Q: The target is an outer membrane protein beta-barrel domain protein from Bacteriovoracales.

Target sequence: MILFTFASSSFAKLTTQLGFNYTTDSDTQKSFEYSKLNGALFIGASVGKKDKLYIGQNVSKYTRTDKQDGLESAEIGVLEIGPKILYYFNEDKNIFFSATWNPYAKGERKDANTNKISGWSYNVALGYHLKINRFFYLGASLNYHNLNITTETDSSNQETEVSQTFTSIFPLIELVFHFR

Starting binder: DKEFIQFYQEFMFPFLTNNIENAEKEVEEDDDDDDDDEEDKEIQKFGYKLMLKLITAINEIAYDLD

A model of the two together, with the target as the first chain:
Amino acid sequence: MILFTFASSSFAKLTTQLGFNYTTDSDTQKSFEYSKLNGALFIGASVGKKDKLYIGQNVSKYTRTDKQDGLESAEIGVLEIGPKILYYFNEDKNIFFSATWNPYAKGERKDANTNKISGWSYNVALGYHLKINRFFYLGASLNYHNLNITTETDSSNQETEVSQTFTSIFPLIELVFHFR
Amino acid sequence: DKEFIQFYQEFMFPFLTNNIENAEKEVEEDDDDDDDDEEDKEIQKFGYKLMLKLITAINEIAYDLD
């Protein structure tokens, strides 16, 4: 009762944000090819009267593909779900910081075999959202992403503990919708 | 894992859905005139409905993982 009364006197602002990235690298000396694909969805509500802090839910896809001459390609694809906070440093909601914790991170590793993998991840970002109109912002962010794989399950359902860490720094292009 | 699902279902889902539903009520009750703002109200209504569908889908995924 008390929480609903307080919320009724100070309505939260709502946001939906989509992020996209595709990155490739190559090393000409080793004939090595490397690519990553990331997508993210954030749905959040503001906290406090200044509407600069948002709390909400992240759903993201992390995909990594490694290729080398004469070797099977290795693919990792992980769906990540967890809480995210986002803080705008100014009232115009341009410059922001965000932190995401995904205790759910599950997917597959594909090389010569296809194994299920699971673990957790986090992401820290700094970026800019440019206002286009009253509802829509277009943005970009620089992301530090850390994925920790702790369990791998083979095709015979044999589960083993593993310890693999993937650290990535990548940009996202963002489509941001702010609702009143 | 079970602790995350419990946190999500007990806090995150109600937090987001309650705020979205309150925002929907505010748009429906804001009937101060009939000018060209009707298009903005329709965009807001669509956005809120979409957010509720997405949050519900995420909740179903989290529940099925238990």

A: All structures and binding outcomes here are computed predictions, not experimental measurements.

Q: What does Y48A+L65M do in the first trial?

A: Predicted affinity decreases. In the starting binder, Tyr48 on helix 2 lies against target Leu14 and Phe179 and hydrogen-bonds to the backbone of target Arg180, while Leu65 meets target Tyr104. The variant cannot be placed reliably. Losing the aromatic ring is a plausible cause, though the edits are not separated.

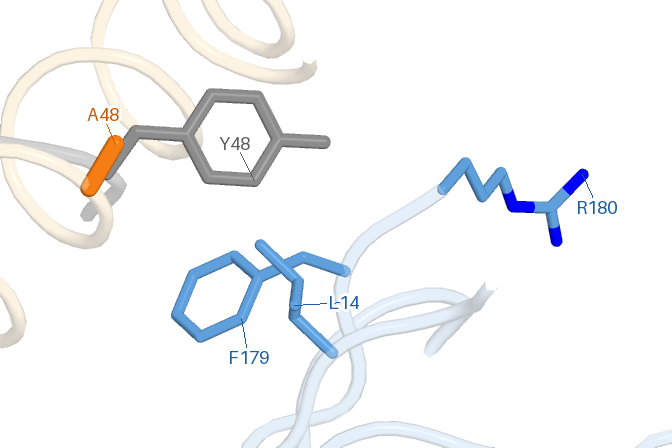
Y48A beside target Leu14, Phe179 and Arg180, with the old side chain gray, the new one orange and target residues blue. These views use one predicted model apiece and draw its polar contacts as dashes; the text goes by what most predictions agree on, which may be fewer bonds.

Q: What about M12Q+F15V+E26L on helix 1?

A: This is a poorer predicted binder, with no dependable pose. In the incumbent, the best design so far, Met12 covers target Gly56 and Pro83, Phe15 covers target Ala45 and Ile55, and Glu26 meets target Phe11. Polar glutamine and short valine may suit those largely nonpolar patches less well.

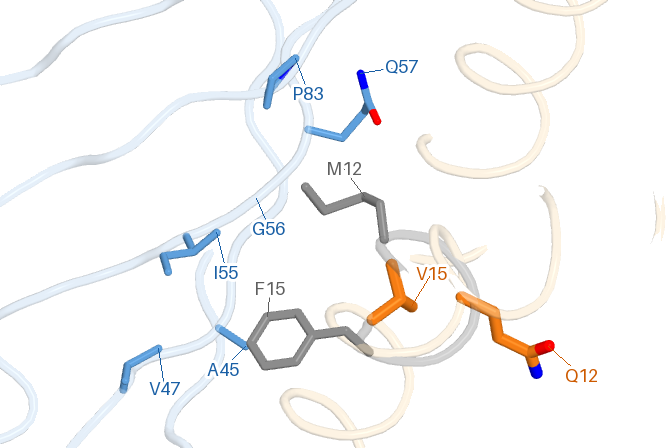
F15V and M12Q overlaid on the earlier pose, near target Ala45, Ile55, Gly56 and Pro83.

Q: How does Y8F+F15L fare?

A: Predicted affinity decreases, and the binder's placement is uncertain. Binder Tyr8, which rests against target Gln57, loses its hydroxyl, and binder Phe15 loses its ring. Either loss could matter, although both edits are chemically mild.

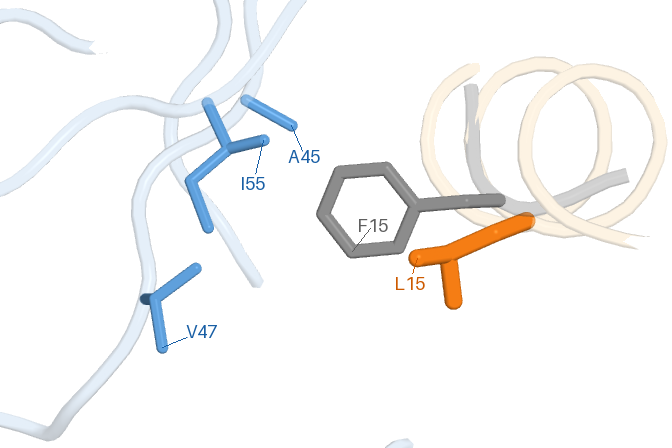
F15L overlaid on the earlier pose, near target Ala45, Val47 and Ile55.

Q: And Q44N+I61M+L65M on helix 2?

A: It is a better predicted binder and becomes the incumbent. Binder Asn44 keeps glutamine's contact with target Phe135 and adds a hydrogen bond to the target's Arg180 backbone, while binder Ile43 now also meets Phe135. Binder Met61 only grazes target Leu79 and Ile81, and Met65 stays against target Tyr104. The shorter amide may fit better, but the three edits share the credit.

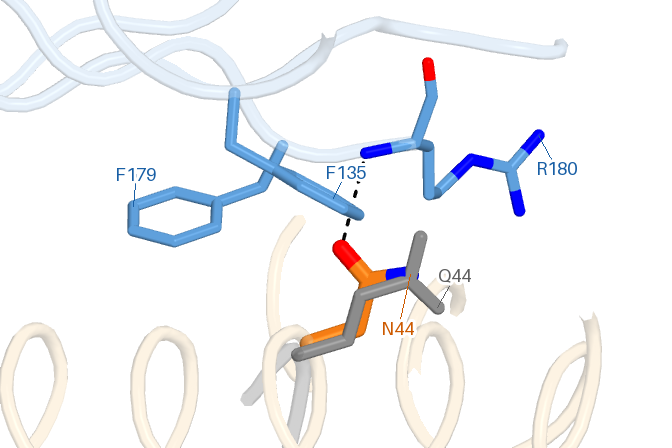
Q44N with target Phe135, Phe179 and Arg180.

Q: What happens with N19R+D40I?

A: Predicted affinity decreases. Binder Arg19 touches target Ala12 and Ala45, as asparagine does. Binder Ile40 remains against target Arg134 and Phe135 but cannot form aspartate's salt bridge to Arg134. That loss may outweigh a new contact between binder Met65 and target Leu79.

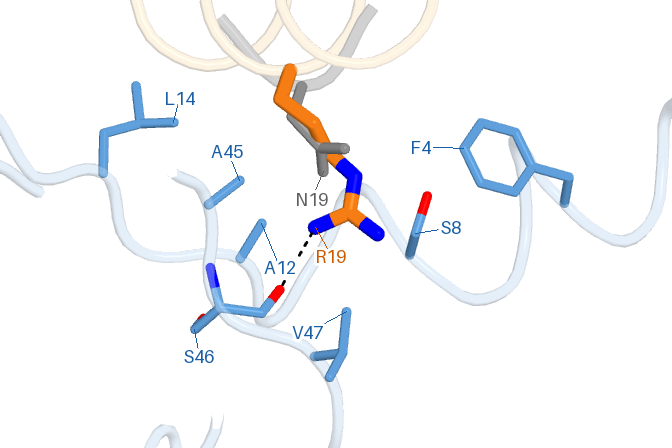
N19R amid target Ala12, Leu14, Ala45 and Val47.

Q: What comes of D30E+D66Q?

A: Predicted affinity increases, and both edits join the incumbent. These binder loop positions make no lasting contact with the target before or after, so the contacts do not explain the gain.

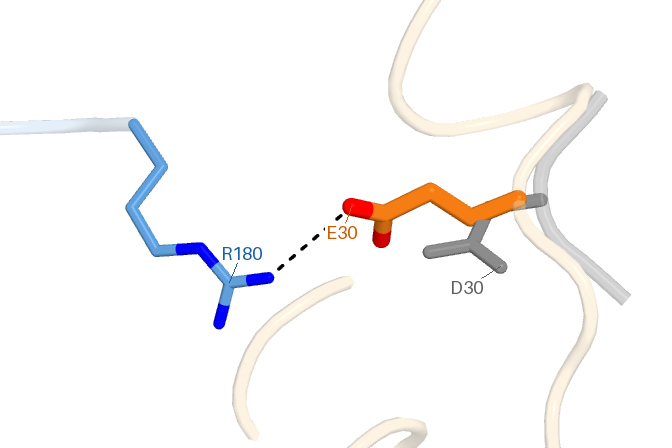
D30E shown with target Arg180.

Q: How does L16I+G47R compare?

A: It is a far poorer predicted binder, without a reliable pose. The incumbent's Leu16 on helix 1 lies over target Gly44 and Gly56, and its Gly47 on helix 2 just brushes target Phe179. Glycines leave a flat surface that beta-branched isoleucine may fit badly, and arginine may be too bulky at binder position 47.

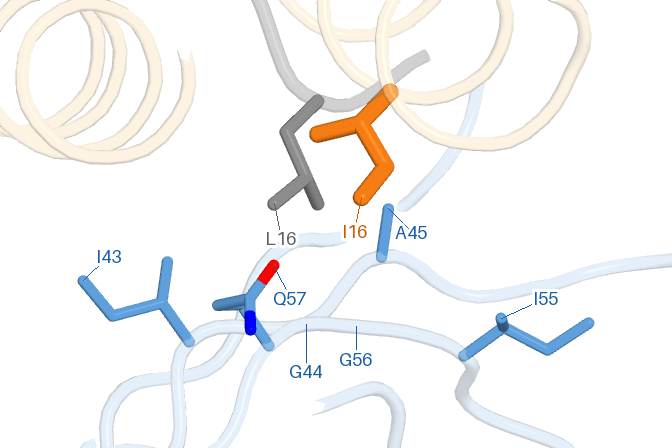
L16I near target Ile43, Gly44, Gly56 and Gln57.

Q: What about M12G+L16Y?

A: Predicted affinity decreases sharply, and no trustworthy pose emerges. Glycine removes the binder side chain covering target Gly56, Gln57 and Pro83, and tends to destabilize helices. Tyrosine puts a larger, more polar group where binder Leu16 meets the target's glycines. Either could spoil the fit.

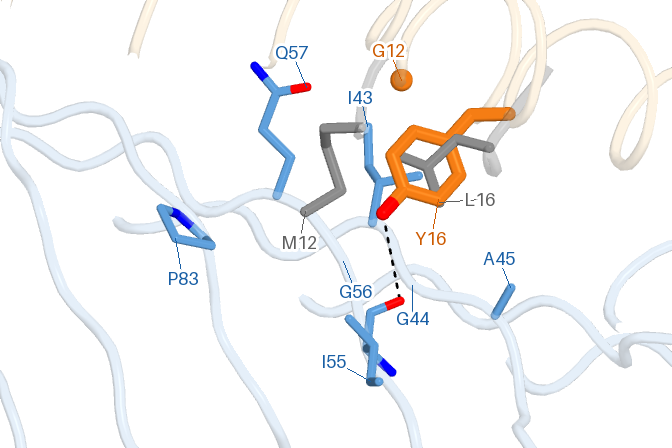
L16Y and M12G with target Gly44, Gly56, Gln57 and Pro83.

Q: And the trial of Y8L+L16Q+N19Y?

A: The result is a much poorer predicted binder whose position is unresolved. The edits alter binder residues facing target Gln57, Gly44 and Gly56, and Ala12 and Ala45, respectively. Burying a polar amide in place of Leu16 could be costly, but its effect cannot be told apart from the others.

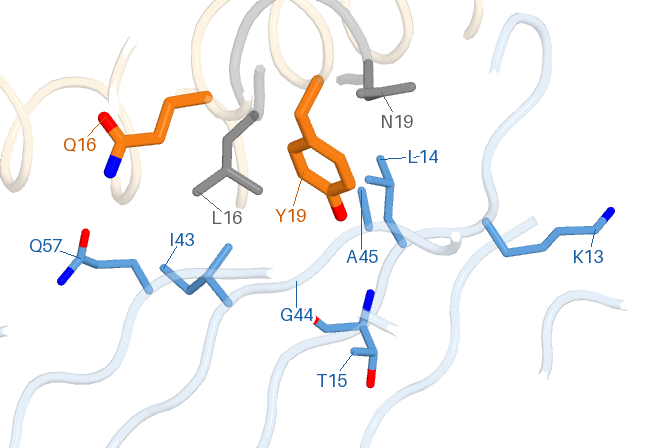
N19Y and L16Q overlaid on the earlier pose, near target Leu14, Ile43, Gly44 and Ala45.

Q: What does F4Y+A23E do?

A: Predicted affinity decreases greatly. On the incumbent's helix 1, Phe4 sits against target Trp101 and Pro103, while Ala23 lightly touches target Leu14 and Arg180. The variant has no dependable pose, so it is only an inference that a hydroxyl or a charge is unwelcome beside the nonpolar residues there.

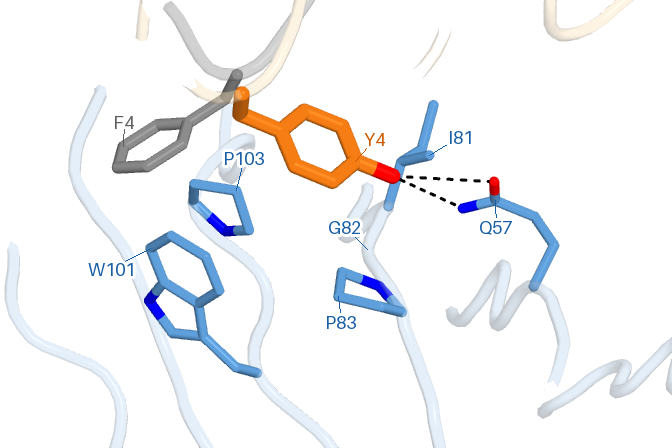
F4Y near target Ile81, Gly82, Trp101 and Pro103.

Q: How about F15L+E26K?

A: This is a far poorer predicted binder, and its placement is unclear. The incumbent's Phe15 spans target Ala45, Val47 and Ile55, a hydrophobic patch that leucine may cover less fully. Reversing the charge of binder Glu26, next to target Phe11, could also contribute.

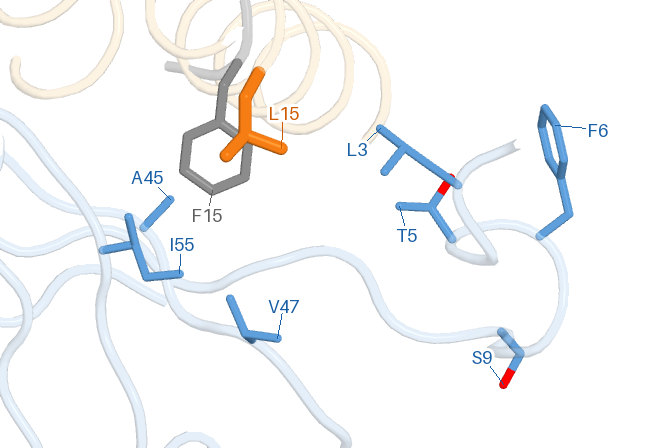
F15L with target Ala45, Val47 and Ile55.

Q: What follows from I20L+N44H?

A: Predicted affinity decreases steeply. Binder Leu20 keeps the contact with target Leu14. Binder His44 retains target Phe135 and the hydrogen bond to the Arg180 backbone, and also presses against target Phe179 and Arg180. However, binder Ile43 loses Phe135. The ring may displace its neighbor, though the contacts hardly explain so large a drop.

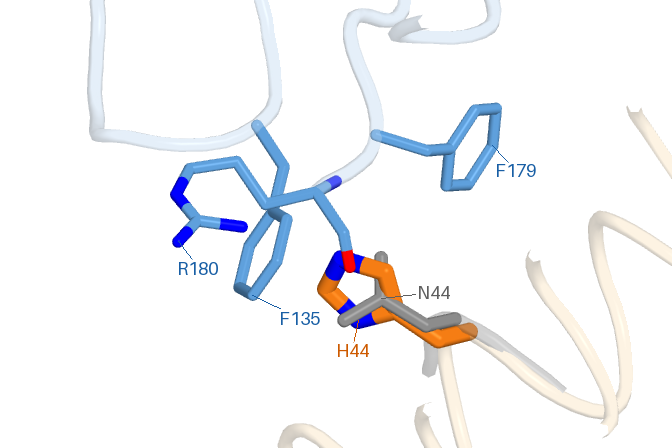
N44H with target Phe135, Phe179 and Arg180.

Q: And F15W+A23R?

A: It is a much poorer predicted binder. Binder Trp15 touches the same target residues as phenylalanine. Binder Arg23 reaches further than alanine, meeting target Phe11, Leu14 and Arg180 and hydrogen-bonding to the Arg180 backbone, but it brings positive charge close to target Lys13. Repulsion, or tryptophan's bulk, may outweigh the added contacts.

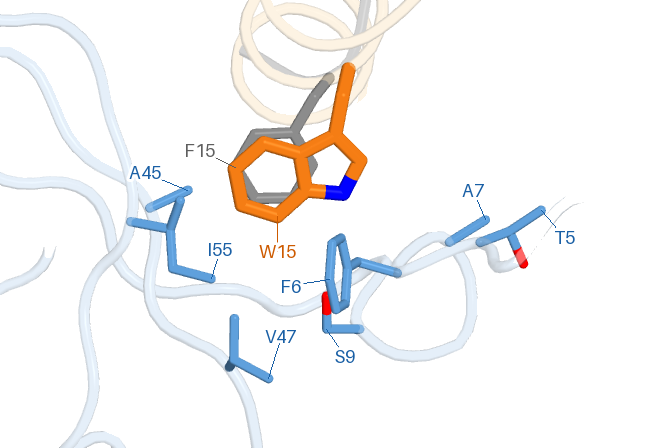
F15W near target Ser9, Ala45, Val47 and Ile55.

Q: What is the outcome of F15L+Y48Q?

A: Predicted affinity decreases greatly, leaving no reliable pose. The binder gives up one ring over target Ala45, Val47 and Ile55, and another over target Leu14 and Phe179. Glutamine can still form hydrogen bonds, but probably cannot replace tyrosine's broad surface.

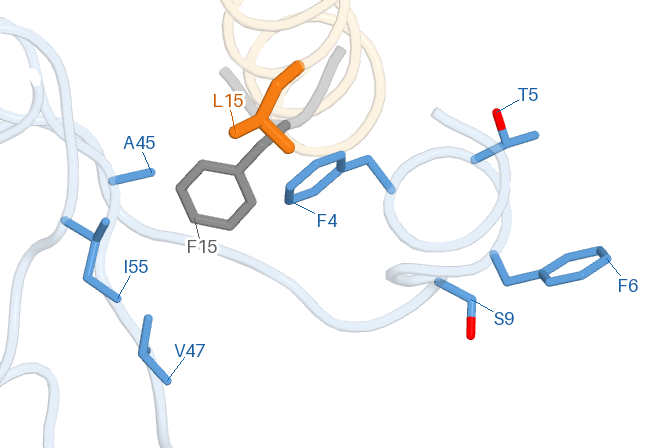
F15L beside target Phe6, Ala45, Val47 and Ile55.

Q: How does N19R+I55N fare?

A: It is a far better predicted binder and becomes the incumbent. Binder Asn55 on helix 2 keeps isoleucine's contact with target Ile43 and adds a hydrogen bond to target Gln57. Binder Arg19 keeps target Ala45 and trades Ala12 for Ser9.

Elsewhere, binder Phe4 gains target Gly82, and binder Tyr8 gains target Ile81 and a hydrogen bond to the Gly82 backbone. Binder Leu16 loses target Gly56, and binder Met51 loses target Ile43. Since N19R also appears in a losing trial, giving Gln57 a polar partner is a tempting explanation, but neither edit is tested alone.

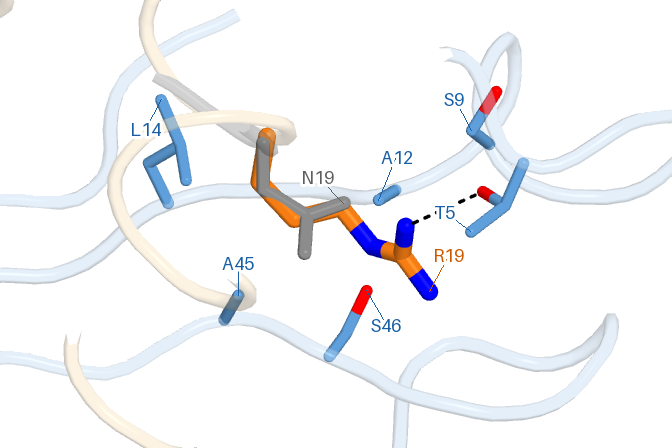
N19R near target Ser9, Ala12, Leu14 and Ala45.

Q: What about Y8W+F15L+Y48K?

A: Predicted affinity decreases sharply, and the variant cannot be placed with confidence. The incumbent's Tyr8 fits against target Gln57, Ile81 and Gly82, where tryptophan would add bulk and probably lose the backbone hydrogen bond. The other edits remove the binder's rings from target Ala45 and Leu14.

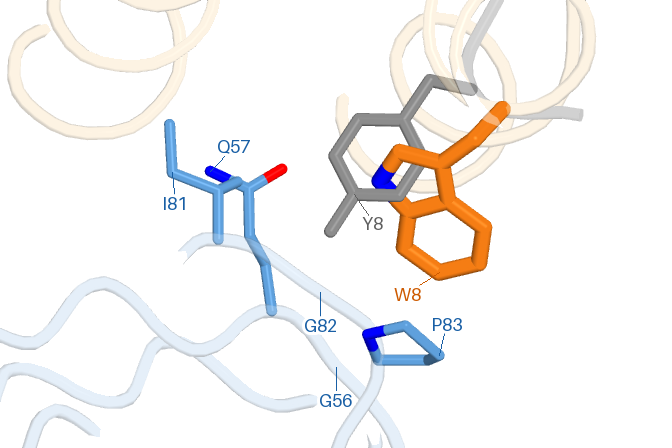
Y8W with target Gln57, Ile81, Gly82 and Pro83.

Q: Which design is best overall?

A: The one carrying N19R+D30E+Q44N+I55N+I61M+L65M+D66Q. It is a far better predicted binder than the start, with a confidently modelled interface.

Final binder: DKEFIQFYQEFMFPFLTNRIENAEKEVEEEDDDDDDDEEDKEINKFGYKLMLKLNTAINEMAYDMQ

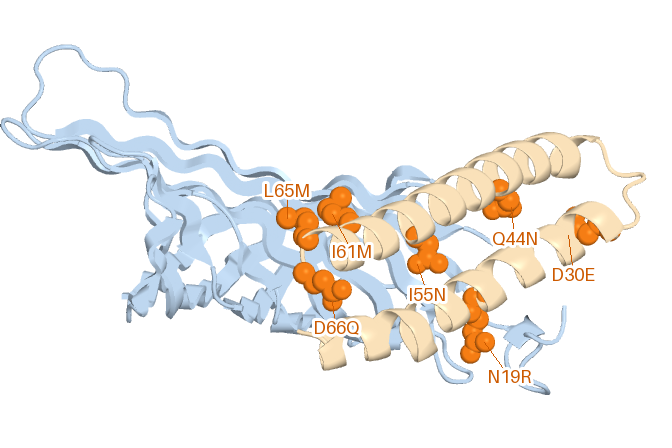
The whole final complex, with the target pale blue, the binder pale orange and side chains that differ from the start as orange spheres.

Q: What does this target want from a binder?

A: The predictions favor a broad hydrophobic face with a few well-placed polar groups. On binder helix 1, that means aromatic Phe4 and Tyr8 around target Ile81 and Gly82, flexible Met12 over target Gly56 and Pro83, and Phe15 on target Ala45. Aliphatic Leu16 and Ile20 cover target Gly44 and Leu14, respectively.

On binder helix 2, Tyr48 and Met51 meet target Leu14, Leu54 and Ile58 meet target Ile43, and Met61 and Met65 meet target Leu79. The binder's own Ile43 rests on target Phe135.

The favored polar groups have specific partners. The binder's short amides, Asn44 and Asn55, hydrogen-bond to the target's Arg180 backbone and Gln57, respectively. Its acidic Asp40 and Glu26 form salt bridges with target Arg134 and Arg180.

Q: And what should a design avoid?

A: The predictions disfavor variants that replace binder Phe4, Tyr8, Met12, Phe15, Leu16 or Tyr48, remove the Asp40 salt bridge, or put large charged residues at Ala23 or Gly47. Every trial combines edits, so these are patterns and not verdicts on single positions. Extra contacts alone do not ensure higher predicted affinity. The favored designs keep their aromatic residues and place small polar side chains where the target offers a partner.